Substitutions in a nanobody against a bacterial ATPase

Target, a bacterial ATPase (possibly just one domain of it): MEKIYIIGDIHTVSVFRLSGVEGVVSTADNALSKLEEIIVKRDAGIVLMTNDLAADLQARIREINLSMPSPVVIEIPAIDDTGGFRKSAMNYISEALGISL

Starting nanobody, numbered sequentially along the chain, as is the target: EVQLVESGGGLVQAGGSLRLSCAASGRTSGIGLMGWFRQAPGKERTFVARILGANGITYYADSVKGRFTISRDNAKNTVYLQMNSLKPEDTAIYYCAALQLLEGLKLRYYWGQGTQVTVSS

Predicted complex (target, then binder):
Amino acid sequence: MEKIYIIGDIHTVSVFRLSGVEGVVSTADNALSKLEEIIVKRDAGIVLMTNDLAADLQARIREINLSMPSPVVIEIPAIDDTGGFRKSAMNYISEALGISL
Amino acid sequence: EVQLVESGGGLVQAGGSLRLSCAASGRTSGIGLMGWFRQAPGKERTFVARILGANGITYYADSVKGRFTISRDNAKNTVYLQMNSLKPEDTAIYYCAALQLLEGLKLRYYWGQGTQVTVSS
């Protein structure tokens, strides 16, 4: 069974950890190295990254998504600061994959 | 369980066309990604094309962009790969793959048994 990882700020990661997702707290300075650590483990099915951390990594994310069977790297919004109704981890992932549950 | 069955492979001359199909059967709820990978003799399996579920967003490896088209019939849980302008370097076993997201954030990946595509000069 392959794992779902989340790379993000502490608030976003904490919410996803409650749902059983492997959490990696990161900042823009070390997001690339954290992503590479996960890739080398070869146990990830999906890697979620918050949009702010993925912004400078687009070329690497594209390379991963186009060259490897897994993982698939998916961008999501950070959870805190929207002011609206919060979605579950399942909903975020389902929307990113384009599936209906 | 989900089962993936590829079809449409064969022998074709360079410049020709083939259309591959991959049908998913079984408990197909939650299948969000489907795609194609290929493995040439003695090489690692490499990405060819991927299509997301209902939104239909497609991705292609640079080596096939403009020549291959992936499409999906969600009602039949079937993905297609239209391969045009085939080259000898496209010779490989083509594997269908699918990602299923289940309740409790469980992921399942499925692979078909593969279909041989051979492009002769």

Every structure and binding outcome here was predicted by computation, and none was measured.

1. The first mutant changed G to A at position 32 in CDR1, where the glycine only grazed target L97 and I99. After this substitution, the binder showed a predicted gain in affinity over the starting design. A32 packed against both residues, so its methyl group probably filled a small hydrophobic gap. Binder R50 also gained a hydrogen bond to the backbone of target P69, while binder L99 and L101 lost their packing on target L97. This became the running best.

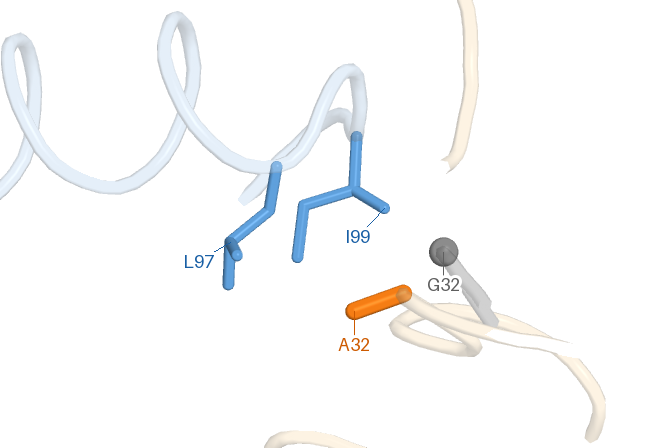
G to A at position 32 beside target L97 and I99, with the old side chain in gray, the new one in orange and target residues in blue. Here and below, any dashes link polar atoms that lie close in one sampled model; only those that persist from model to model count as bonds in the text.

2. Two CDR3 substitutions came together, L to Y at position 102 and R to S at position 108. Both old residues only brushed target M1. For predicted binding, the pair was harmful and was dropped. Y102 lay marginally against target M90, and S108 had no consistent partner. Such faint contacts do not explain the loss, and neither substitution can be singled out.

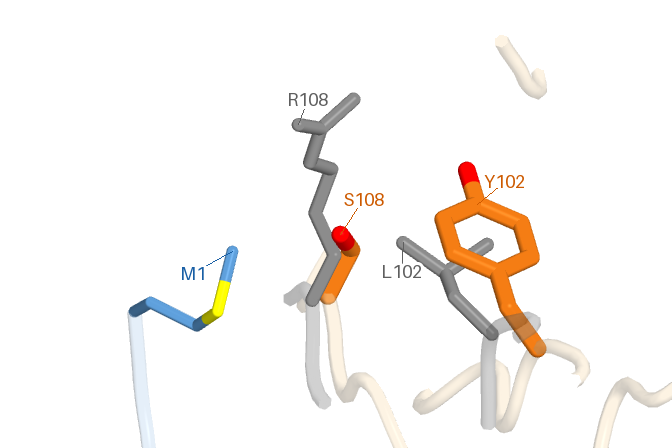
L to Y at position 102 and R to S at position 108, with target M1.

3. Next was R to W at position 50 in CDR2. The arginine hydrogen-bonded to the backbone of target N65, M68 and P69 and lay against V72. Applied to the running best, the substitution strongly disfavored binding in the prediction. The mutant could not be placed reliably on the target. Arginine can donate hydrogen bonds to several backbone carbonyls at once, which a rigid indole presumably could not reproduce.

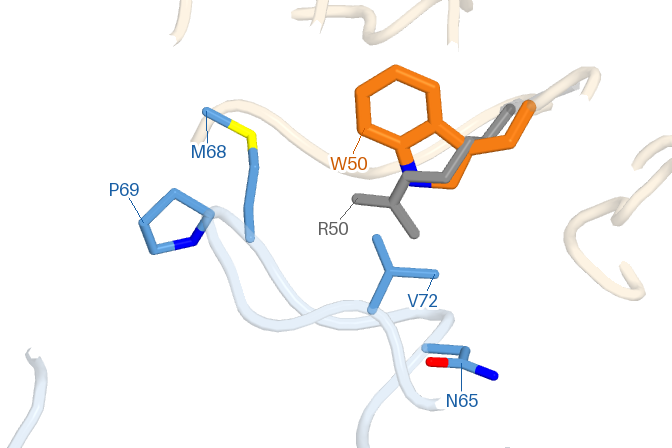
R to W at position 50, with target N65, M68, P69 and V72.

4. R to Y at position 50 replaced the same arginine, with its bonds to the target backbone. The binder bearing tyrosine was predicted to engage the target far less tightly than the running best did. Its placement was also uncertain. A hydroxyl on a ring was apparently no replacement for a charged group on a long, flexible chain.

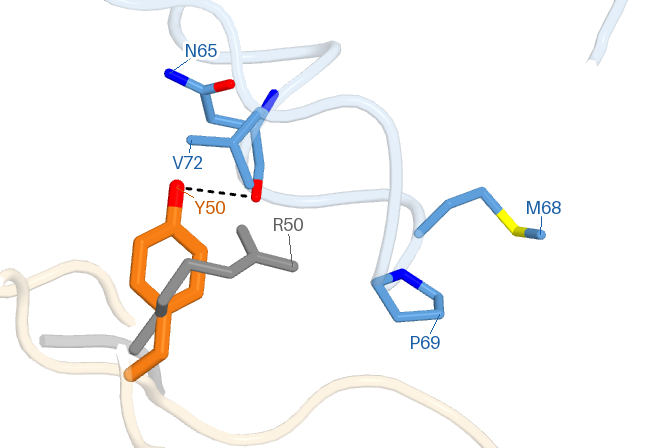
R to Y at position 50, with target N65, M68, P69 and V72.

5. This mutant had L to G at position 107 in CDR3, where leucine rested on target I4, G45 and I46. Its affinity was estimated to be lower than that of the running best. No dependable binding geometry emerged. Glycine likely left that hydrophobic patch uncovered and may also have loosened the loop.

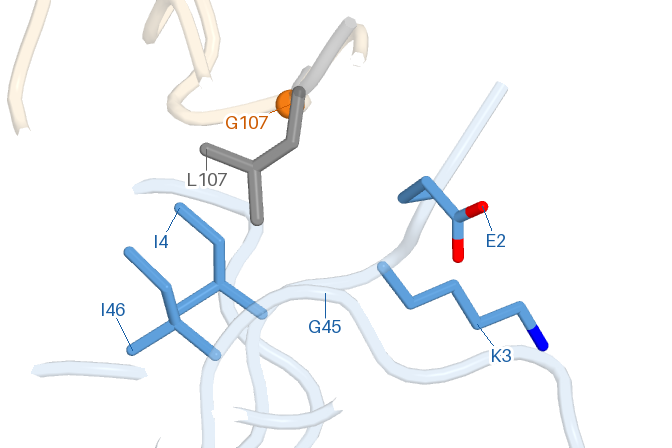
L to G at position 107, with target E2, K3, I4, G45 and I46.

6. R to S at position 50 put a small polar residue in place of the arginine that reached target N65, M68, P69 and V72. For this mutant, expected binding was much weaker than the running best's, and its position on the target was unresolved. Since small and large replacements fared alike, the loss of arginine's hydrogen bonds and charge was a likelier cause than crowding alone.

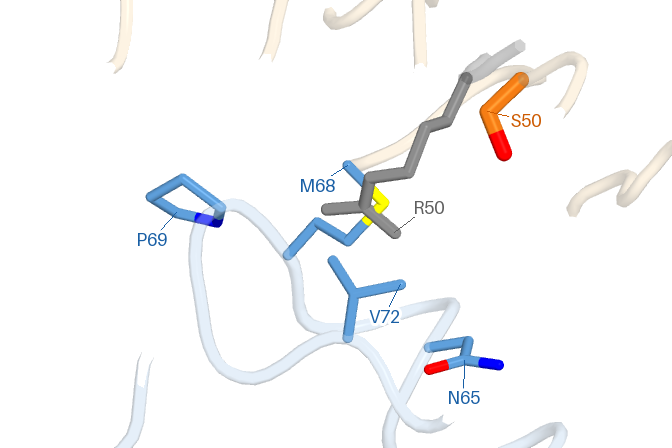
R to S at position 50, with target N65, M68, P69 and V72.

7. L to Y at position 107 again replaced the leucine on target I4, G45 and I46. After this substitution, the binder showed a predicted loss in affinity relative to the running best. There was no trustworthy complex to inspect. Taken with glycine, the result suggested that the site suits a medium-sized aliphatic side chain.

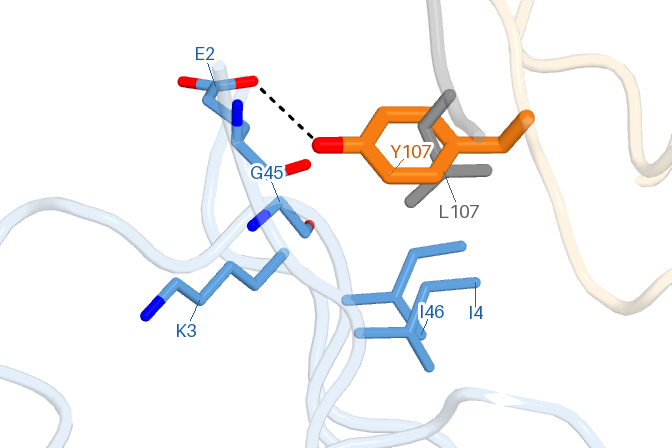
L to Y at position 107, with target E2, K3, I4, G45 and I46.

8. L to F at position 102 changed a leucine that hardly reached target M1. For predicted binding, this was inconsequential, and the leucine stayed. F102 did settle against M1, but binder Y59 lost its packing on target N65, as did binder L105 on target S19. The gain and losses may have canceled.

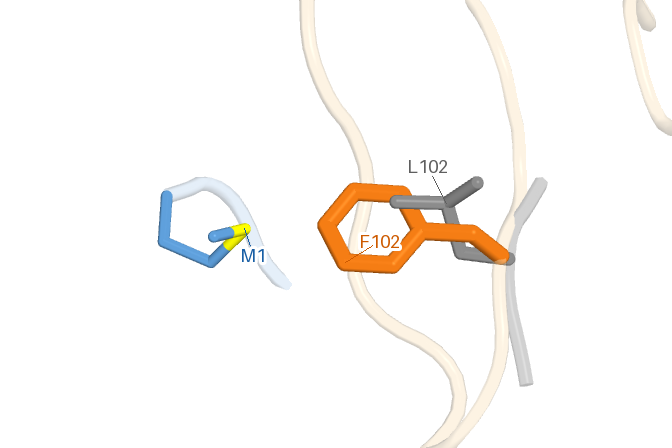
L to F at position 102, with target M1.

9. A to W at position 54 in CDR2 altered a residue whose backbone hydrogen-bonded to that of target G98. Applied to the running best, it was predicted to disfavor binding. The mutant had no well-defined placement. Backbone pairing requires a close approach, which the bulky indole may have obstructed.

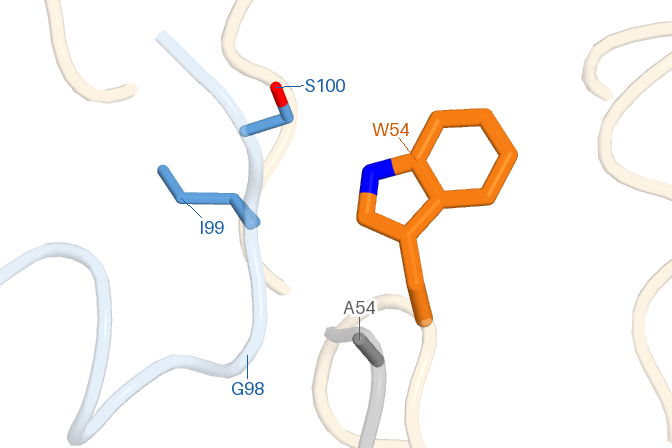
A to W at position 54, with target G98, I99 and S100.

10. L to I at position 52 in CDR2 replaced a leucine in marginal contact with target I74 and A96. The binder bearing isoleucine was predicted to engage the target more tightly than the running best did, and it took over that role. I52 only skimmed target V72, but binder L101 regained its packing on target L97. The benefit may have been indirect, perhaps because a beta-branched residue steadied the neighboring backbone.

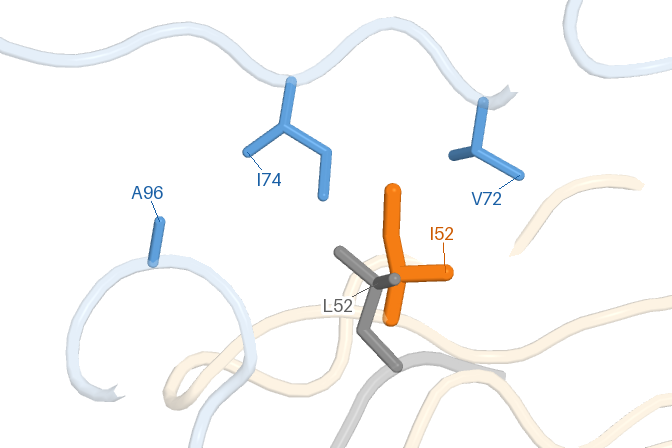
L to I at position 52, with target V72, I74 and A96.

11. Next came L to K at position 99 in CDR3, where leucine lay against target I46. This mutant's affinity was estimated to be higher than that of the running best, so it was carried forward. K99 formed a salt bridge with target E2, hydrogen-bonded to S70 and the P69 backbone, and packed along G45. Lysine probably suited the spot because its hydrocarbon stem could pack while its amine reached polar partners. Binder L33 took up the contact with target I46, although binder L101 came away from target M90 and I93.

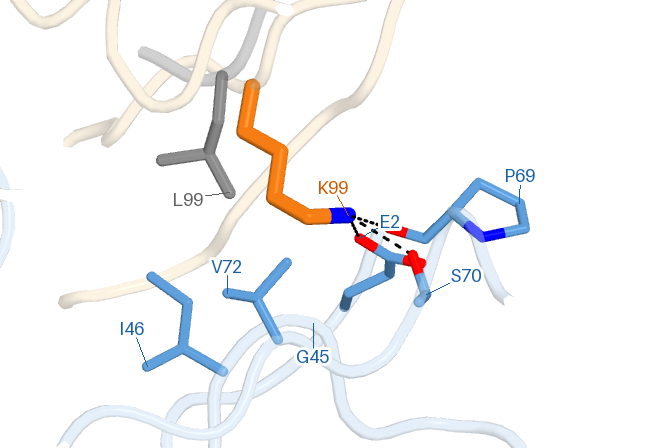
L to K at position 99, with target E2, G45, I46, P69, S70 and V72.

12. Y to H at position 109 in CDR3 replaced a tyrosine that leaned on target E2. For this mutant, expected binding was stronger than the running best's, and the histidine was kept. H109 had only glancing contact with target E2, P69 and S70, and binder A54 lost a backbone hydrogen bond to target E95. The contacts did not account for the improvement.

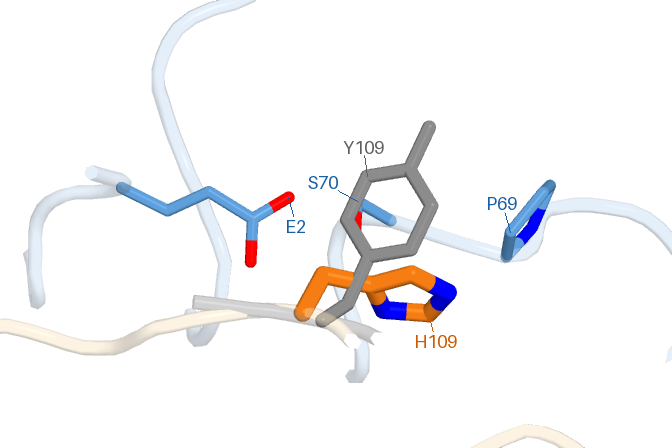
Y to H at position 109, with target E2, P69 and S70.

13. L to D at position 107 changed a leucine that by now paired backbone to backbone with target E2 and packed on E2, I4, G45 and I46. After this substitution, the binder showed a predicted loss in affinity relative to the running best. D107 retained those contacts but put a negative charge near E2 and against hydrophobic side chains. Repulsion and the cost of burying a carboxylate were plausible causes. Binder A32 and L33 also lost their packing on target L97, despite new backbone bonds nearby.

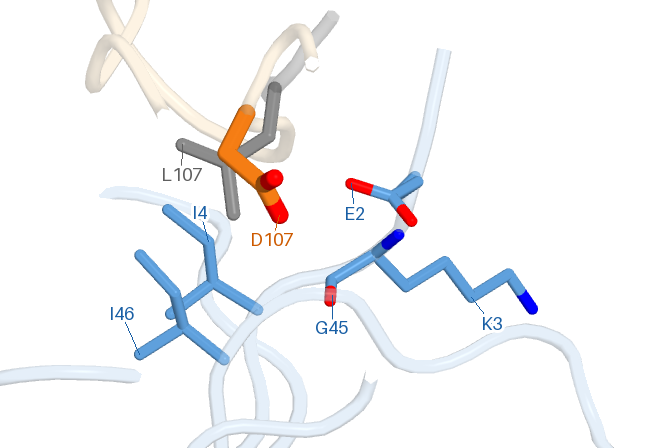
L to D at position 107, with target E2, K3, I4, G45 and I46.

14. This mutant combined L to I at position 33 in CDR1 with L to Y at position 105 in CDR3. L33 had touched target I46, V72 and L97, and L105 had covered S19, V21, M90 and I93. For predicted binding, the pair was beneficial, and both substitutions entered the running best. I33 kept I46 and V72, while Y105 had the same partners as the leucine. Binder A32 regained packing on target I99, and binder A54 bonded to the target G98 backbone again. A better overall fit seemed likely, but neither substitution was tested alone.

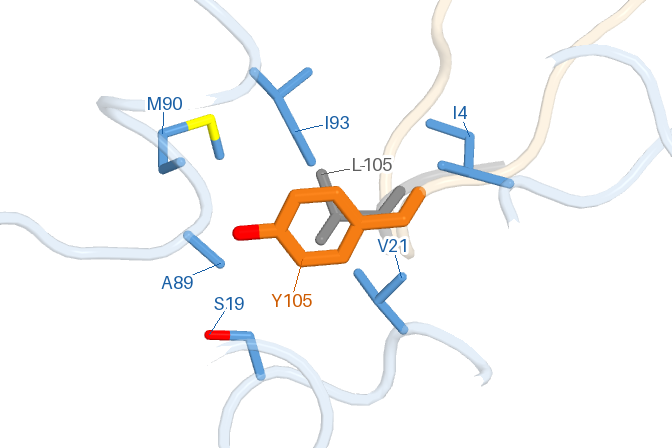
L to Y at position 105, with target I4, S19, V21, A89, M90 and I93.

15. R to S at position 50 was paired with L to N at position 107. The arginine had bonded to the backbone of target N65 and M68 and touched V72, while the leucine had sat on E2, I4, G45 and I46. Applied to the running best, the pair was predicted to disfavor binding heavily. The nanobody shifted on the target, with S50 against L66 and N107 bonding to the G45 and V72 backbone. These new contacts apparently could not replace the original ones. Serine at 50 had already been very costly alone in an earlier background, so the asparagine's share was unclear.

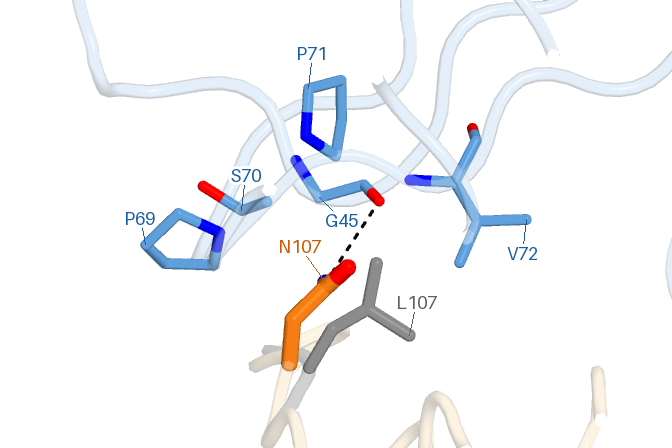
L to N at position 107, with the earlier binder superimposed on the mutant's pose and target G45, P69, S70, P71 and V72 drawn.

16. Y to T at position 105 removed the ring lying over target S19, V21, M90 and I93. The binder bearing threonine was predicted to engage the target about as tightly as the running best did, so tyrosine stayed. T105 still packed on V21 and M90 and added a hydrogen bond to the target G20 backbone, which may have offset its smaller surface.

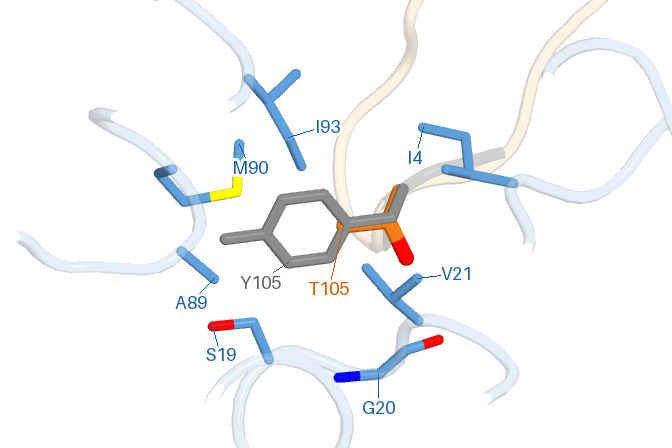
Y to T at position 105, with target I4, S19, G20, V21, A89, M90 and I93.

17. L to R at position 102 replaced a leucine that now rested on target M1. This mutant's affinity was estimated to be close to that of the running best, and it was not adopted. R102 kept the contact, and binder R108 also reached M1. The position was probably exposed enough to tolerate a charge.

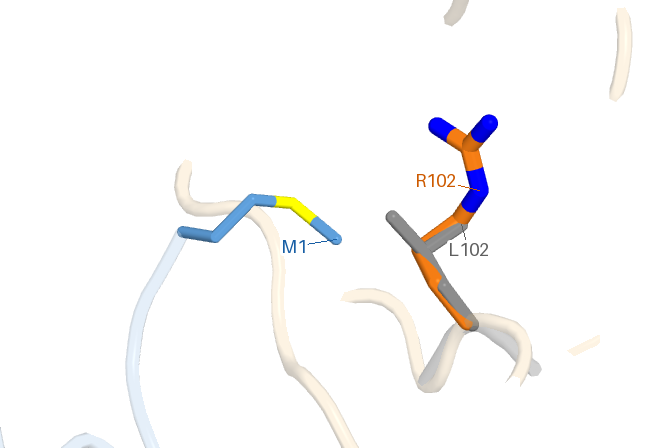
L to R at position 102, with target M1.

18. K to Q at position 106 in CDR3 changed a lysine that just skirted target M1 and E2. For this mutant, expected binding was on par with the running best's, and lysine was retained. Q106 packed on M1, while binder L101 lost touch with the target's own L101. The lysine's charge seemed to contribute little.

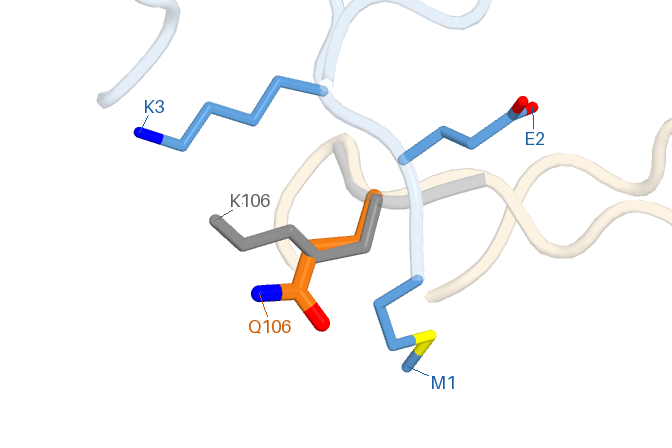
K to Q at position 106, with target M1, E2 and K3.

19. L to I at position 102 came with K to R at position 106. The leucine had lain on target M1, and the lysine had been at the fringe of M1 and E2. After these substitutions, the binder showed predicted parity in affinity with the running best, which stood unchanged. I102 stayed on M1, and R106 lay against target M1 and K3. Extra contact at the target's N-terminus apparently counted for little.

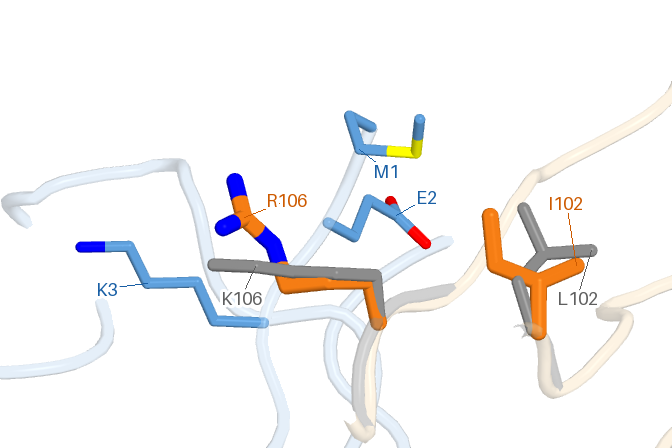
L to I at position 102 and K to R at position 106, with target M1, E2 and K3.

The best design overall was mutant 14, which carried A32, I33, I52, K99, Y105 and H109. It was predicted to bind far better than the starting nanobody, with a confidently modelled interface.

Final sequence: EVQLVESGGGLVQAGGSLRLSCAASGRTSGIAIMGWFRQAPGKERTFVARIIGANGITYYADSVKGRFTISRDNAKNTVYLQMNSLKPEDTAIYYCAAKQLLEGYKLRHYWGQGTQVTVSS

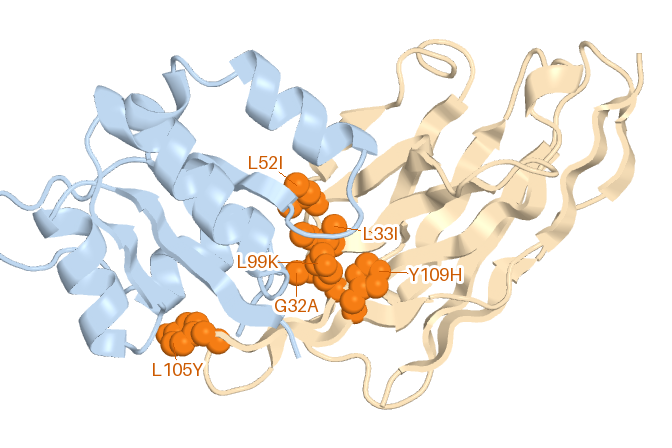
The whole final complex, with the target in pale blue, the binder in pale orange and side chains that differ from the start as orange spheres.

For this target, the predictions favored a hydrophobic face anchored by well-placed positive side chains. The clearest preference was for arginine at binder position 50, bonding to the target backbone at N65 and M68. Lysine at 99 was favored for reaching target E2, P69 and S70, and leucine at 107 for covering target I4, G45 and I46. Compact nonpolar residues suited the rest: binder A32 against target L97 and I99, I33 against I46 and V72, and I52 against I74. Binder G53 and A54 paired with the backbone of target L97 and G98.

Histidine was preferred to tyrosine at binder position 109, for unclear reasons. Position 105 accepted tyrosine or threonine, and 102 and 106 were mostly tolerant. The binder's framework residues F37, F47 and W111 packed on the target's L66 to P69 stretch, and binder D62 formed a salt bridge with target R62, though none of these was varied. The predictions argued against replacing binder R50, putting tryptophan at 54, or giving 107 a glycine, a bulky ring or a negative charge next to target E2.